The target was a molybdopterin dinucleotide-binding domain-containing protein from Archaea.

Target sequence: MSSESVKVRLVSGRTLSQGRAMEKGKITQEYQDAVAICELGPKTMEALGIENGETILVKAALGKINVKAKLDKNLQEGMAFIPCGPYFNYLLDAYTQFTGMPGFKSLEATINAAPGGKILTVQEMTQKMKEEAK

Starting minibinder: DFEDELKKMMKKYFVEFLKEQGMSEEEAEDKFNELARYIFKPFRKRLKKAKGNKKALEKFMEKIFRLMIFLQGVGDDIEELLN

Here is the predicted structure of the unmutated complex.
């Protein structure tokens, strides 16, 4: 079992599957399943010791979340992709971008295998952020 | 008045963020106005306590900004999620 932490450049964008799921609402299980993923290249998957569909922890400066890994053989080495939406936005340092300069298209993150990790719902993420704002 | 000036500044940044995501300026402004109705009301006491304390105000703005950015991607259930 690998305990290795892998550094990546995390990027985002819209996917076709989330477009269809978004038509049914953004707090449905269908939408959450479509966007609670992180695409990784084969070397990153190998370094983490994981296969398609396994849960990983993605950690950035302001937060961390569990999502499901998805192999993307065409992804540039050292990069990872999370669809635009609540999971990517949870990691985003939007306030620093406001005060420092633009660029919400990539951020530094680390990834670990997270067997048994819980993937939070949009409702759960909202409550965590609401409590943190209090 | 203090809250209105804060909203104006946050609106500028929020709108620029959404325009970078491909939204028109009009759509982004409408989204901000919608979210601001739900965001500032429940945190108004905290905002008043932070008035005059620059560090507390910046920390409050950071948290609210992150929440607004997160919620702009969530559809019609914003009020339900915040309750």
């Amino acid at each position: 079992m690998s305990s290795e932490s892998v550094k990546v450049r995390l990027v985002s964008g819209r996917t076709l599957s989330q477009g269809r799921a978004m038509e049914k609402g953004k707090i449905t299980q269908e939408y959450q399943d479509a966007v609670a993923i992180c695409e990784l290249g084969p070397k990153t998957m190998e370094a983490l010791g994981i296969e398609n569909g396994e849960t990983i922890l993605v950690k950035a400066a302001l937060g961390k979340i569990n999502v499901k890994a998805k192999l993307d053989k065409n992804l540039q080495e050292g990069m990872a992709f999370i669809p635009c939406g609540p999971y990517f936005n949870y990691l985003l340092d939007a306030y620093t971008q406001f005060t420092g300069m633009p660029g919400f298209k990539s951020l530094e993150a680390t990834i670990n295998a997270a067997p048994g990790g819980k993937i939070l719902t949009v409702q759960e993420m909202t409550q965590k952020m609401k409590e943190e704002a209090k | 008045d203090f809250e209105d000036e804060l909203k104006k500044m946050m609106k500028k940044y929020f709108v620029e963020f959404l325009k970078e995501q491909g939204m028109s300026e009009e759509e982004a402004e409408d989204k901000f106005n919608e979210l601001a109705r739900y965001i500032f009301k429940p945190f108004r006491k905290r905002l008043k306590k932070a008035k005059g304390n620059k560090k507390a105000l910046e920390k409050f703005m950071e948290k609210i900004f992150r929440l607004m950015i997160f919620l702009q991607g969530v559809g019609d259930d914003i009020e339900e999620l915040l309750n």

All structures and changes in binding described here were computed predictions, not laboratory measurements.

Modeling suggested that, upon substitution of F to Y at position 65, F to L at 70 and L to I at 81, the binder lost affinity for the target. In the starting design, the initial template, F65 on helix 4 lay against target A94 and Y95, and F70 sat among target P86, Y90, V122, M125, T126 and M129. L81, on helix 5, covered target I27, V122, Q123 and T126. The mutant could not be placed reliably, so the loss could not be traced to any one substitution.

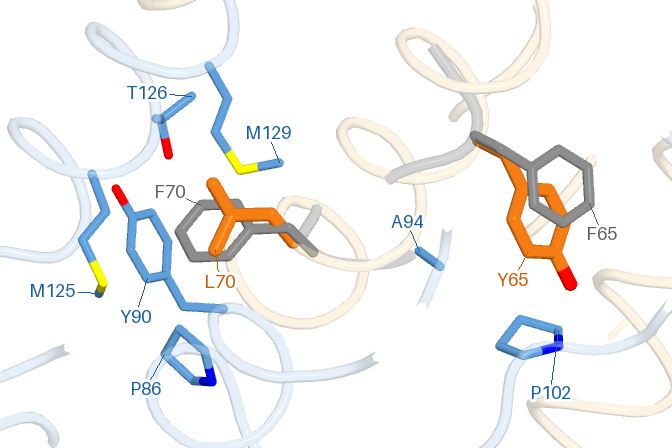
F to L at 70 and F to Y at 65 near target P86, Y90, A94 and M129, with old side chains gray, new ones orange and target residues blue. These views use one predicted model apiece and draw its polar contacts as dashes; only those that persist from model to model count as bonds in the text.

Relative to the template, R to K at position 66, F to D at 70, L to F at 71 and L to I at 82 made for a poorer predicted binder. Binder R66 had rested on target L62 and M129, hydrogen-bonded to the Y90 backbone and formed a salt bridge with E132. The binder's L71 had grazed target T126, and its L82 backbone had bonded to target K130. No dependable pose emerged, but a carboxylate in the largely nonpolar pocket around position 70 was a plausible liability.

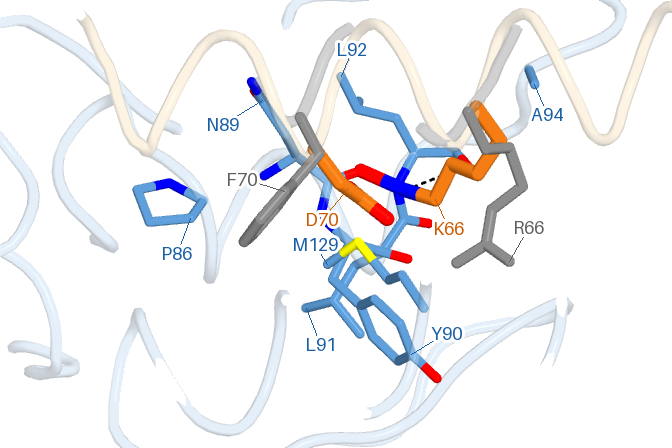
F to D at 70 and R to K at 66, with target P86, N89, Y90 and M129.

Next came R to L at position 46, M to L at 61 and F to Q at 70, and predicted affinity worsened. R46, on binder helix 3, had hydrogen-bonded to the backbone of target A133 and K134, which a leucine side chain cannot do, while binder M61 had leaned on target Y95. Glutamine again made position 70 polar. Either change in polarity could have hurt, though the mutant's placement was too uncertain to tell.

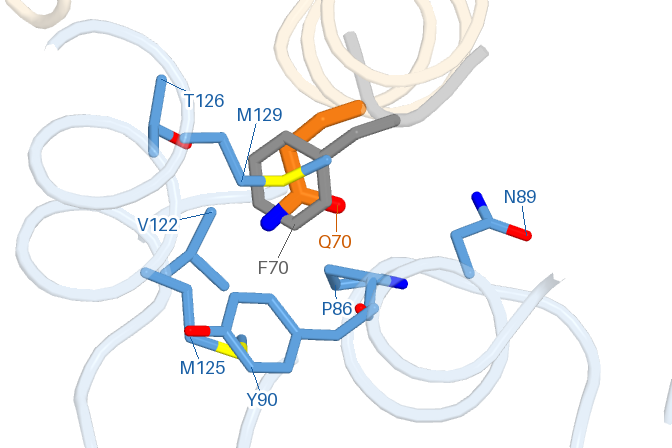
F to Q at 70, with target P86, Y90, V122, M125 and M129.

The mutant with Y to F at position 13, E to S at 20, F to M at 43 and E to K at 58 was predicted to be less able to bind. On binder helix 1, Y13 had stacked against target F98 and bonded to its backbone, and E20 had touched target F104. The binder's F43 had covered target A133 and K134, and its E58 had brushed target Y95. Phenylalanine lacks tyrosine's hydroxyl, but without a credible pose the cause stayed open.

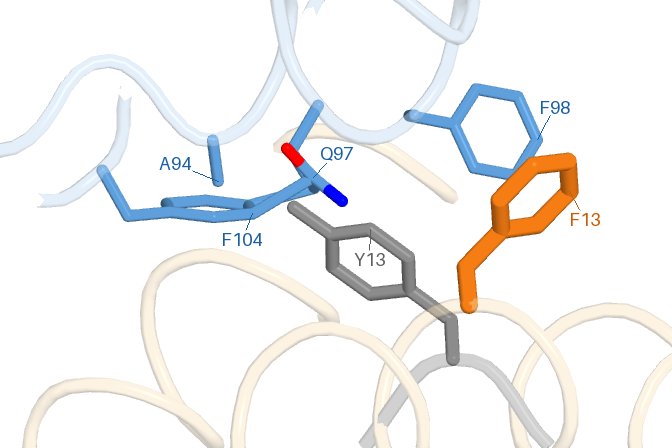
Y to F at 13, with target A94, Q97, F98 and F104.

With V to Y at position 74, the template was far outperformed in predicted binding. The valine, in the loop between binder helices 4 and 5, had reached only target V122. Tyrosine kept that contact, extended over target K26 and I27, and hydrogen-bonded to the K26 backbone. Binder L71 also settled onto target T126 and the binder's N83 backbone bonded to target Q127, although binder F17 left target L92. The large ring presumably covered surface that valine was too short to reach. This mutant became the template.

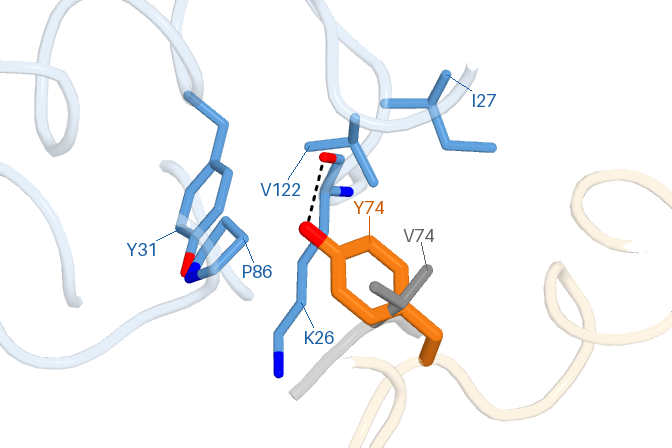
V to Y at 74, with target K26, I27, Y31 and V122.

With F to M at position 43, F to V at 65 and N to Y at 83, the modeled complex seemed far more loosely bound. Binder F43 had spanned target K130, A133 and K134, whereas methionine only skimmed K130 and A133. Binder V65 retained target F98 but lost A94 and Y95, and binder Y83 lost the backbone bond to target Q127. Giving up the aromatic rings probably thinned the packing, and new bonds from binder R46 to the target backbone did not compensate.

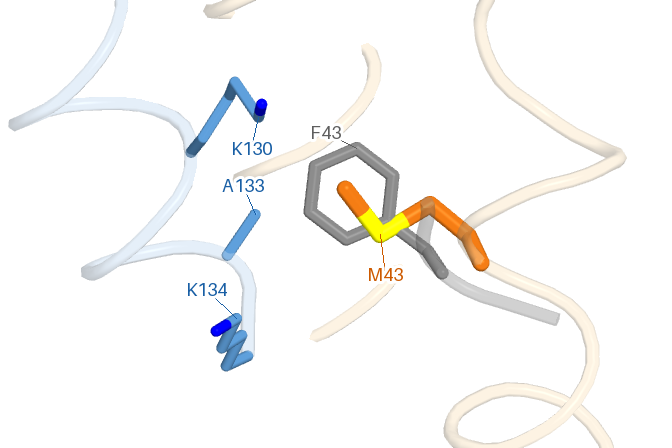
F to M at 43, with target K130, A133 and K134.

Modeling suggested that, upon F to Y at position 70 alone, the binder lost much of its affinity. Tyrosine kept the contacts with target P86, Y90, M125, T126 and M129, and exchanged packing on V122 for a hydrogen bond to its backbone. The contacts alone hardly explained so large a drop. My inference was that the pocket disliked the extra length or polarity, since burying a hydroxyl can cost more than a hydrogen bond repays.

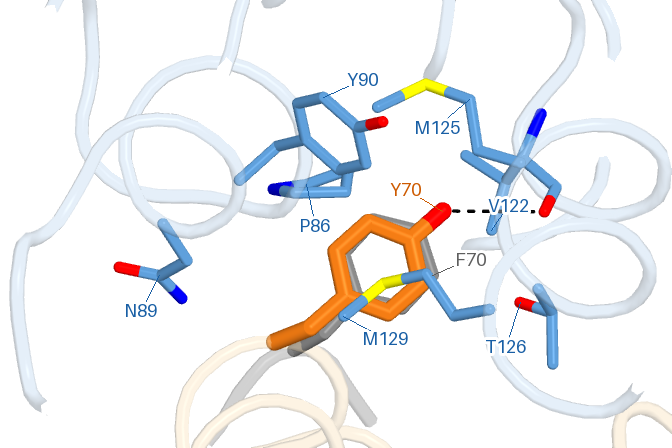
F to Y at 70, with target P86, Y90, V122, M125 and T126.

Against the template, R to D at position 46, F to V at 60, I to K at 64 and R to Y at 66 gave a much poorer predicted binder. Binder D46 still touched target K134, V60 grazed target A133 as its predecessor had, and K64 gained a bond to the A133 backbone. At binder position 66, tyrosine abandoned target Y90 and M129 to lie on L92 and D93, bonding to the L92 backbone. Helix 1 gained packing on target F98, but binder F17 and F65 both left target A94. The new contacts apparently did not make up for those displaced.

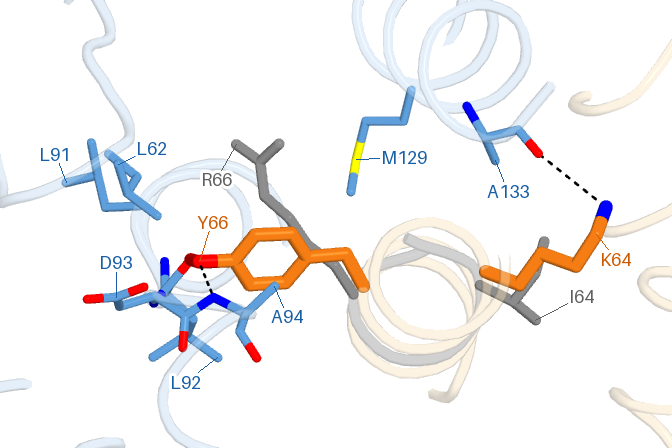
R to Y at 66 and I to K at 64, with target L92, D93, M129 and A133.

The next mutant carried Y to R at position 13, F to Y at 17, E to S at 20 and F to L at 70, and predicted affinity improved. Binder position 13 moved from target F98 to Y95, where arginine packed and hydrogen-bonded to both side chain and backbone. Binder Y17 kept target A94 and F98 but lost F104, and binder S20 gained a backbone-to-backbone bond with target G103. The binder's L70 released target Y90 and V122 while holding P86, M125, T126 and M129, so a smaller nonpolar residue appeared acceptable there. Binder L67 picked up target T126, and binder Y74 lost its bond to target K26.

No substitution could be credited alone, and L70 and S20 had each appeared in an unsuccessful combination. All four were carried into the new template.

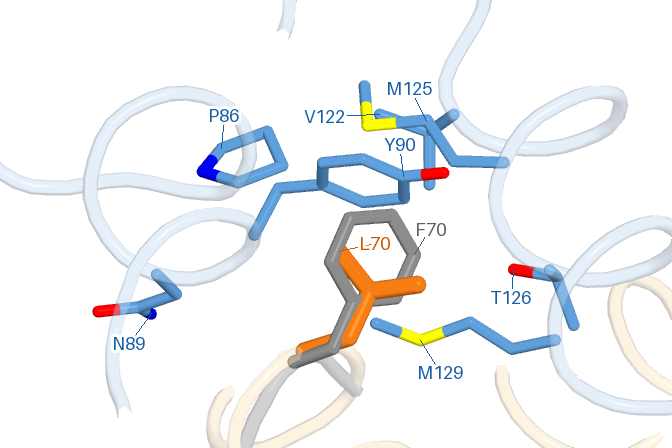
F to L at 70, with target P86, M125, T126 and M129.

The mutant with L to D at position 67, E to Q at 80 and L to H at 81 was expected to be far less able to bind. Binder L67 had lain on target T126 and M129, L81 had covered the target patch around I27 and V122, and E80 had been marginal. There was no trustworthy pose, but making both leucines polar probably spoiled the hydrophobic face presented to the target's C-terminal helix.

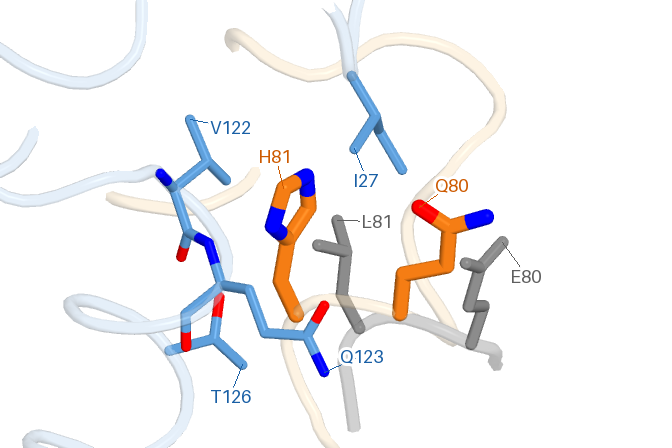
L to H at 81 and E to Q at 80, laid onto the template's pose beside target I27, V122, Q123 and T126.

When Y to R at position 74, D to L at 77 and L to M at 82 went in, the template remained by far the better predicted binder. Binder Y74 had covered target K26, I27 and V122, with binder D77 also on I27 and L82 on target T126. This mutant also lacked a convincing placement. Losing the ring at 74 was the likeliest cause, given its earlier benefit, and arginine may have been unwelcome beside target K26.

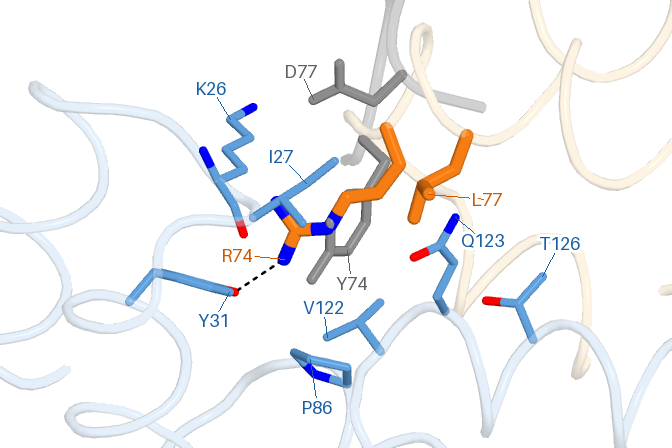
Y to R at 74 and D to L at 77, with target K26, I27, V122 and Q123.

With K to E at position 12, S to R at 20, R to E at 46 and Q to A at 72, the predicted complex seemed much looser. Binder positions 12 and 72 had little or no target contact before or after. Binder R20 bonded to the target F98 backbone instead of G103, and binder E46 lost arginine's bond to the target A133 backbone. The binder's F43 also came off target A133 and K134, suggesting that this edge had lifted, despite a regained salt bridge between binder R66 and target E132.

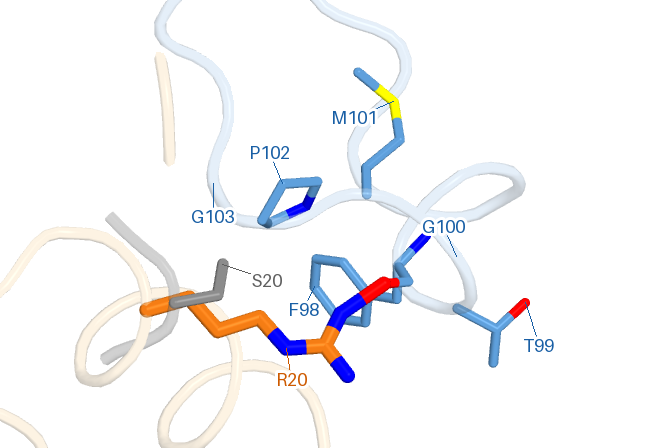
S to R at 20, with target F98, G100, P102 and G103.

Modeling suggested that, upon E to D at position 58, F to L at 65, L to Y at 67 and E to Q at 80, affinity fell steeply. Binder E58 had packed on and hydrogen-bonded to target Y95, which the shorter aspartate did not reach. Binder L65 lost Y95 too and scarcely met target A94, while binder R13 lost its bond to the Y95 side chain. The binder's Y67 shifted from target T126 toward K130, keeping M129, and its Q80 gained target I27. The unraveling around Y95 seemed the best explanation.

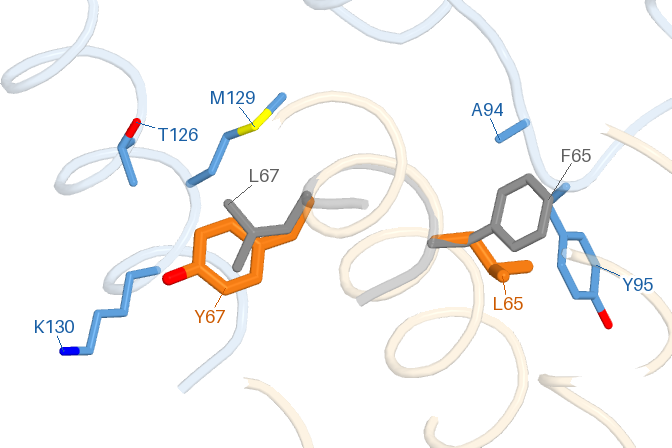
L to Y at 67 and F to L at 65, with target A94, Y95, T126 and M129.

Relative to the template, R to E at position 46 by itself made a poorer predicted binder. Glutamate cannot donate a hydrogen bond to a backbone carbonyl as arginine can, and it only grazed target A133. Binder K63 gained contact with target K130, but farther away binder R13 slipped off the target Y95 ring and binder Y17 left target A94. The arginine may therefore have helped to seat the whole binder.

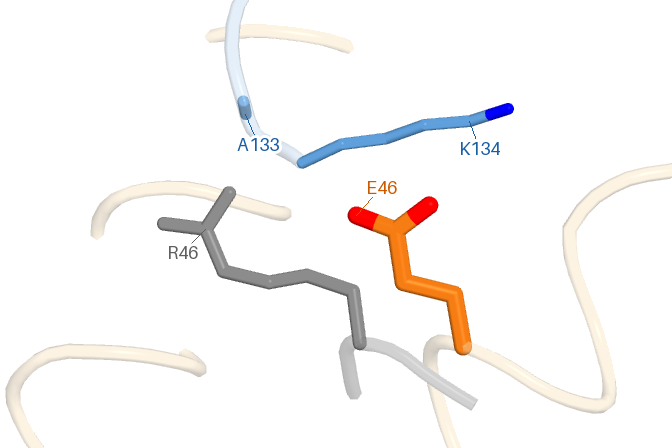
R to E at 46, with target A133 and K134.

Then came D to N at position 30, A to V at 50 and E to R at 62, and predicted affinity improved. Positions 30 and 50, on binder helices 2 and 3, had no consistent target contact before or after. Binder R62 stayed on target Y95 but lost glutamate's contact with T96, and binder Y17 left target F98. The contacts did not account for the gain. Removing negative charge near target D93, or a change within the binder's own fold, might have contributed. All three substitutions joined the template.

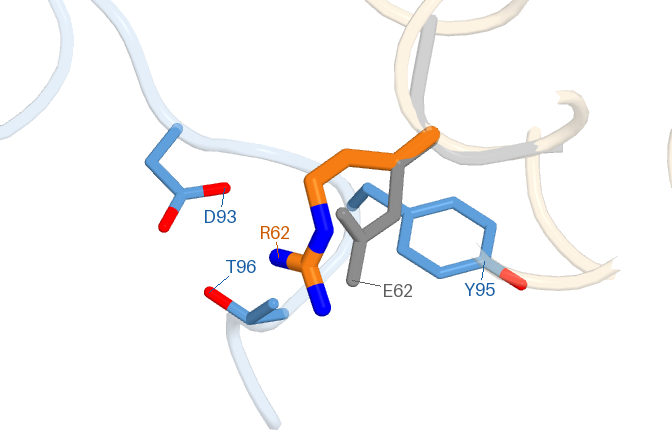
E to R at 62, with target D93, Y95 and T96.

The mutant with F to L at position 60 was predicted to be less able to bind. Leucine, on helix 4, actually packed on target A133, which phenylalanine had only brushed. However, binder P42 lost target K130, binder F43 lost target K134, and binder L81 lost target T126. The phenylalanine may have mattered chiefly as a support for the binder's own helices.

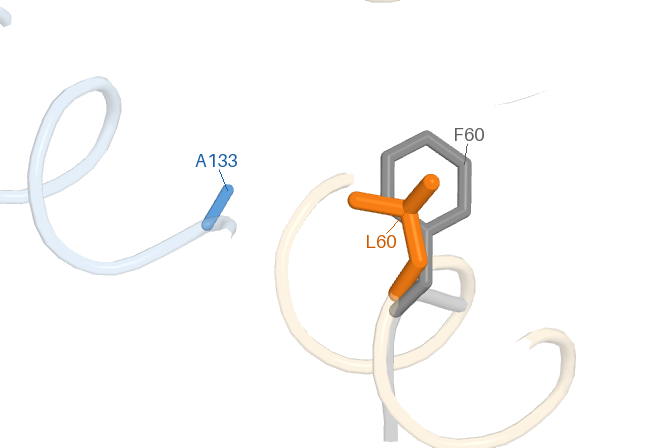
F to L at 60, with target A133.

The best design overall combined R13, Y17, S20, N30, V50, R62, L70 and Y74. It had a confidently modeled interface and was predicted to bind far better than the start.

Final sequence: DFEDELKKMMKKRFVEYLKSQGMSEEEAENKFNELARYIFKPFRKRLKKVKGNKKALEKFMRKIFRLMILLQGYGDDIEELLN

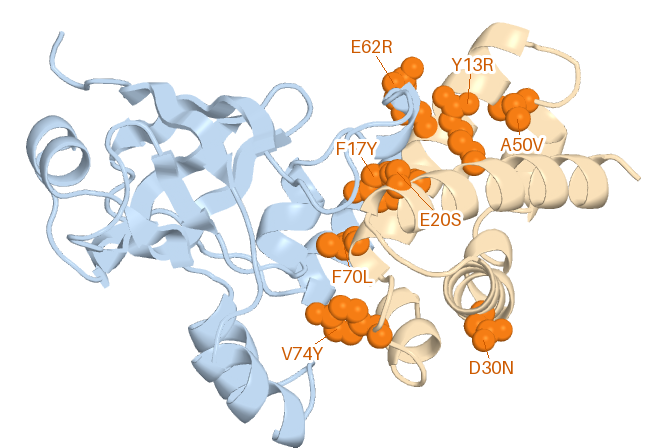
The whole final complex, with the target pale blue, the binder pale orange and side chains that differ from the start as orange spheres.

The predictions favored a nonpolar binder face against the target's C-terminal helix, with leucines at 67 and 81 and leucine or phenylalanine at 70, in the pocket lined by target P86, M125, T126 and M129. The clearest single gain was tyrosine at binder position 74, spread over target K26, I27 and V122. Around target A94 and Y95, the preferred designs kept F65 for packing and the long polar side chains of R13 and E58 for hydrogen bonds, with R62 alongside, although none was tested alone. They also kept R66 reaching the target Y90 backbone, and F43 and R46 beside target A133 and K134.

The predictions argued against tyrosine at binder position 70, glutamate at 46 and leucine at 60. From combined substitutions only, they also disfavored other polar residues at 70, polar residues at 67 and 81, smaller side chains at 43, 58 and 65, and replacement of R66 or Y74. An added hydrogen bond or contact was no guarantee of better predicted binding, particularly when packing was lost elsewhere.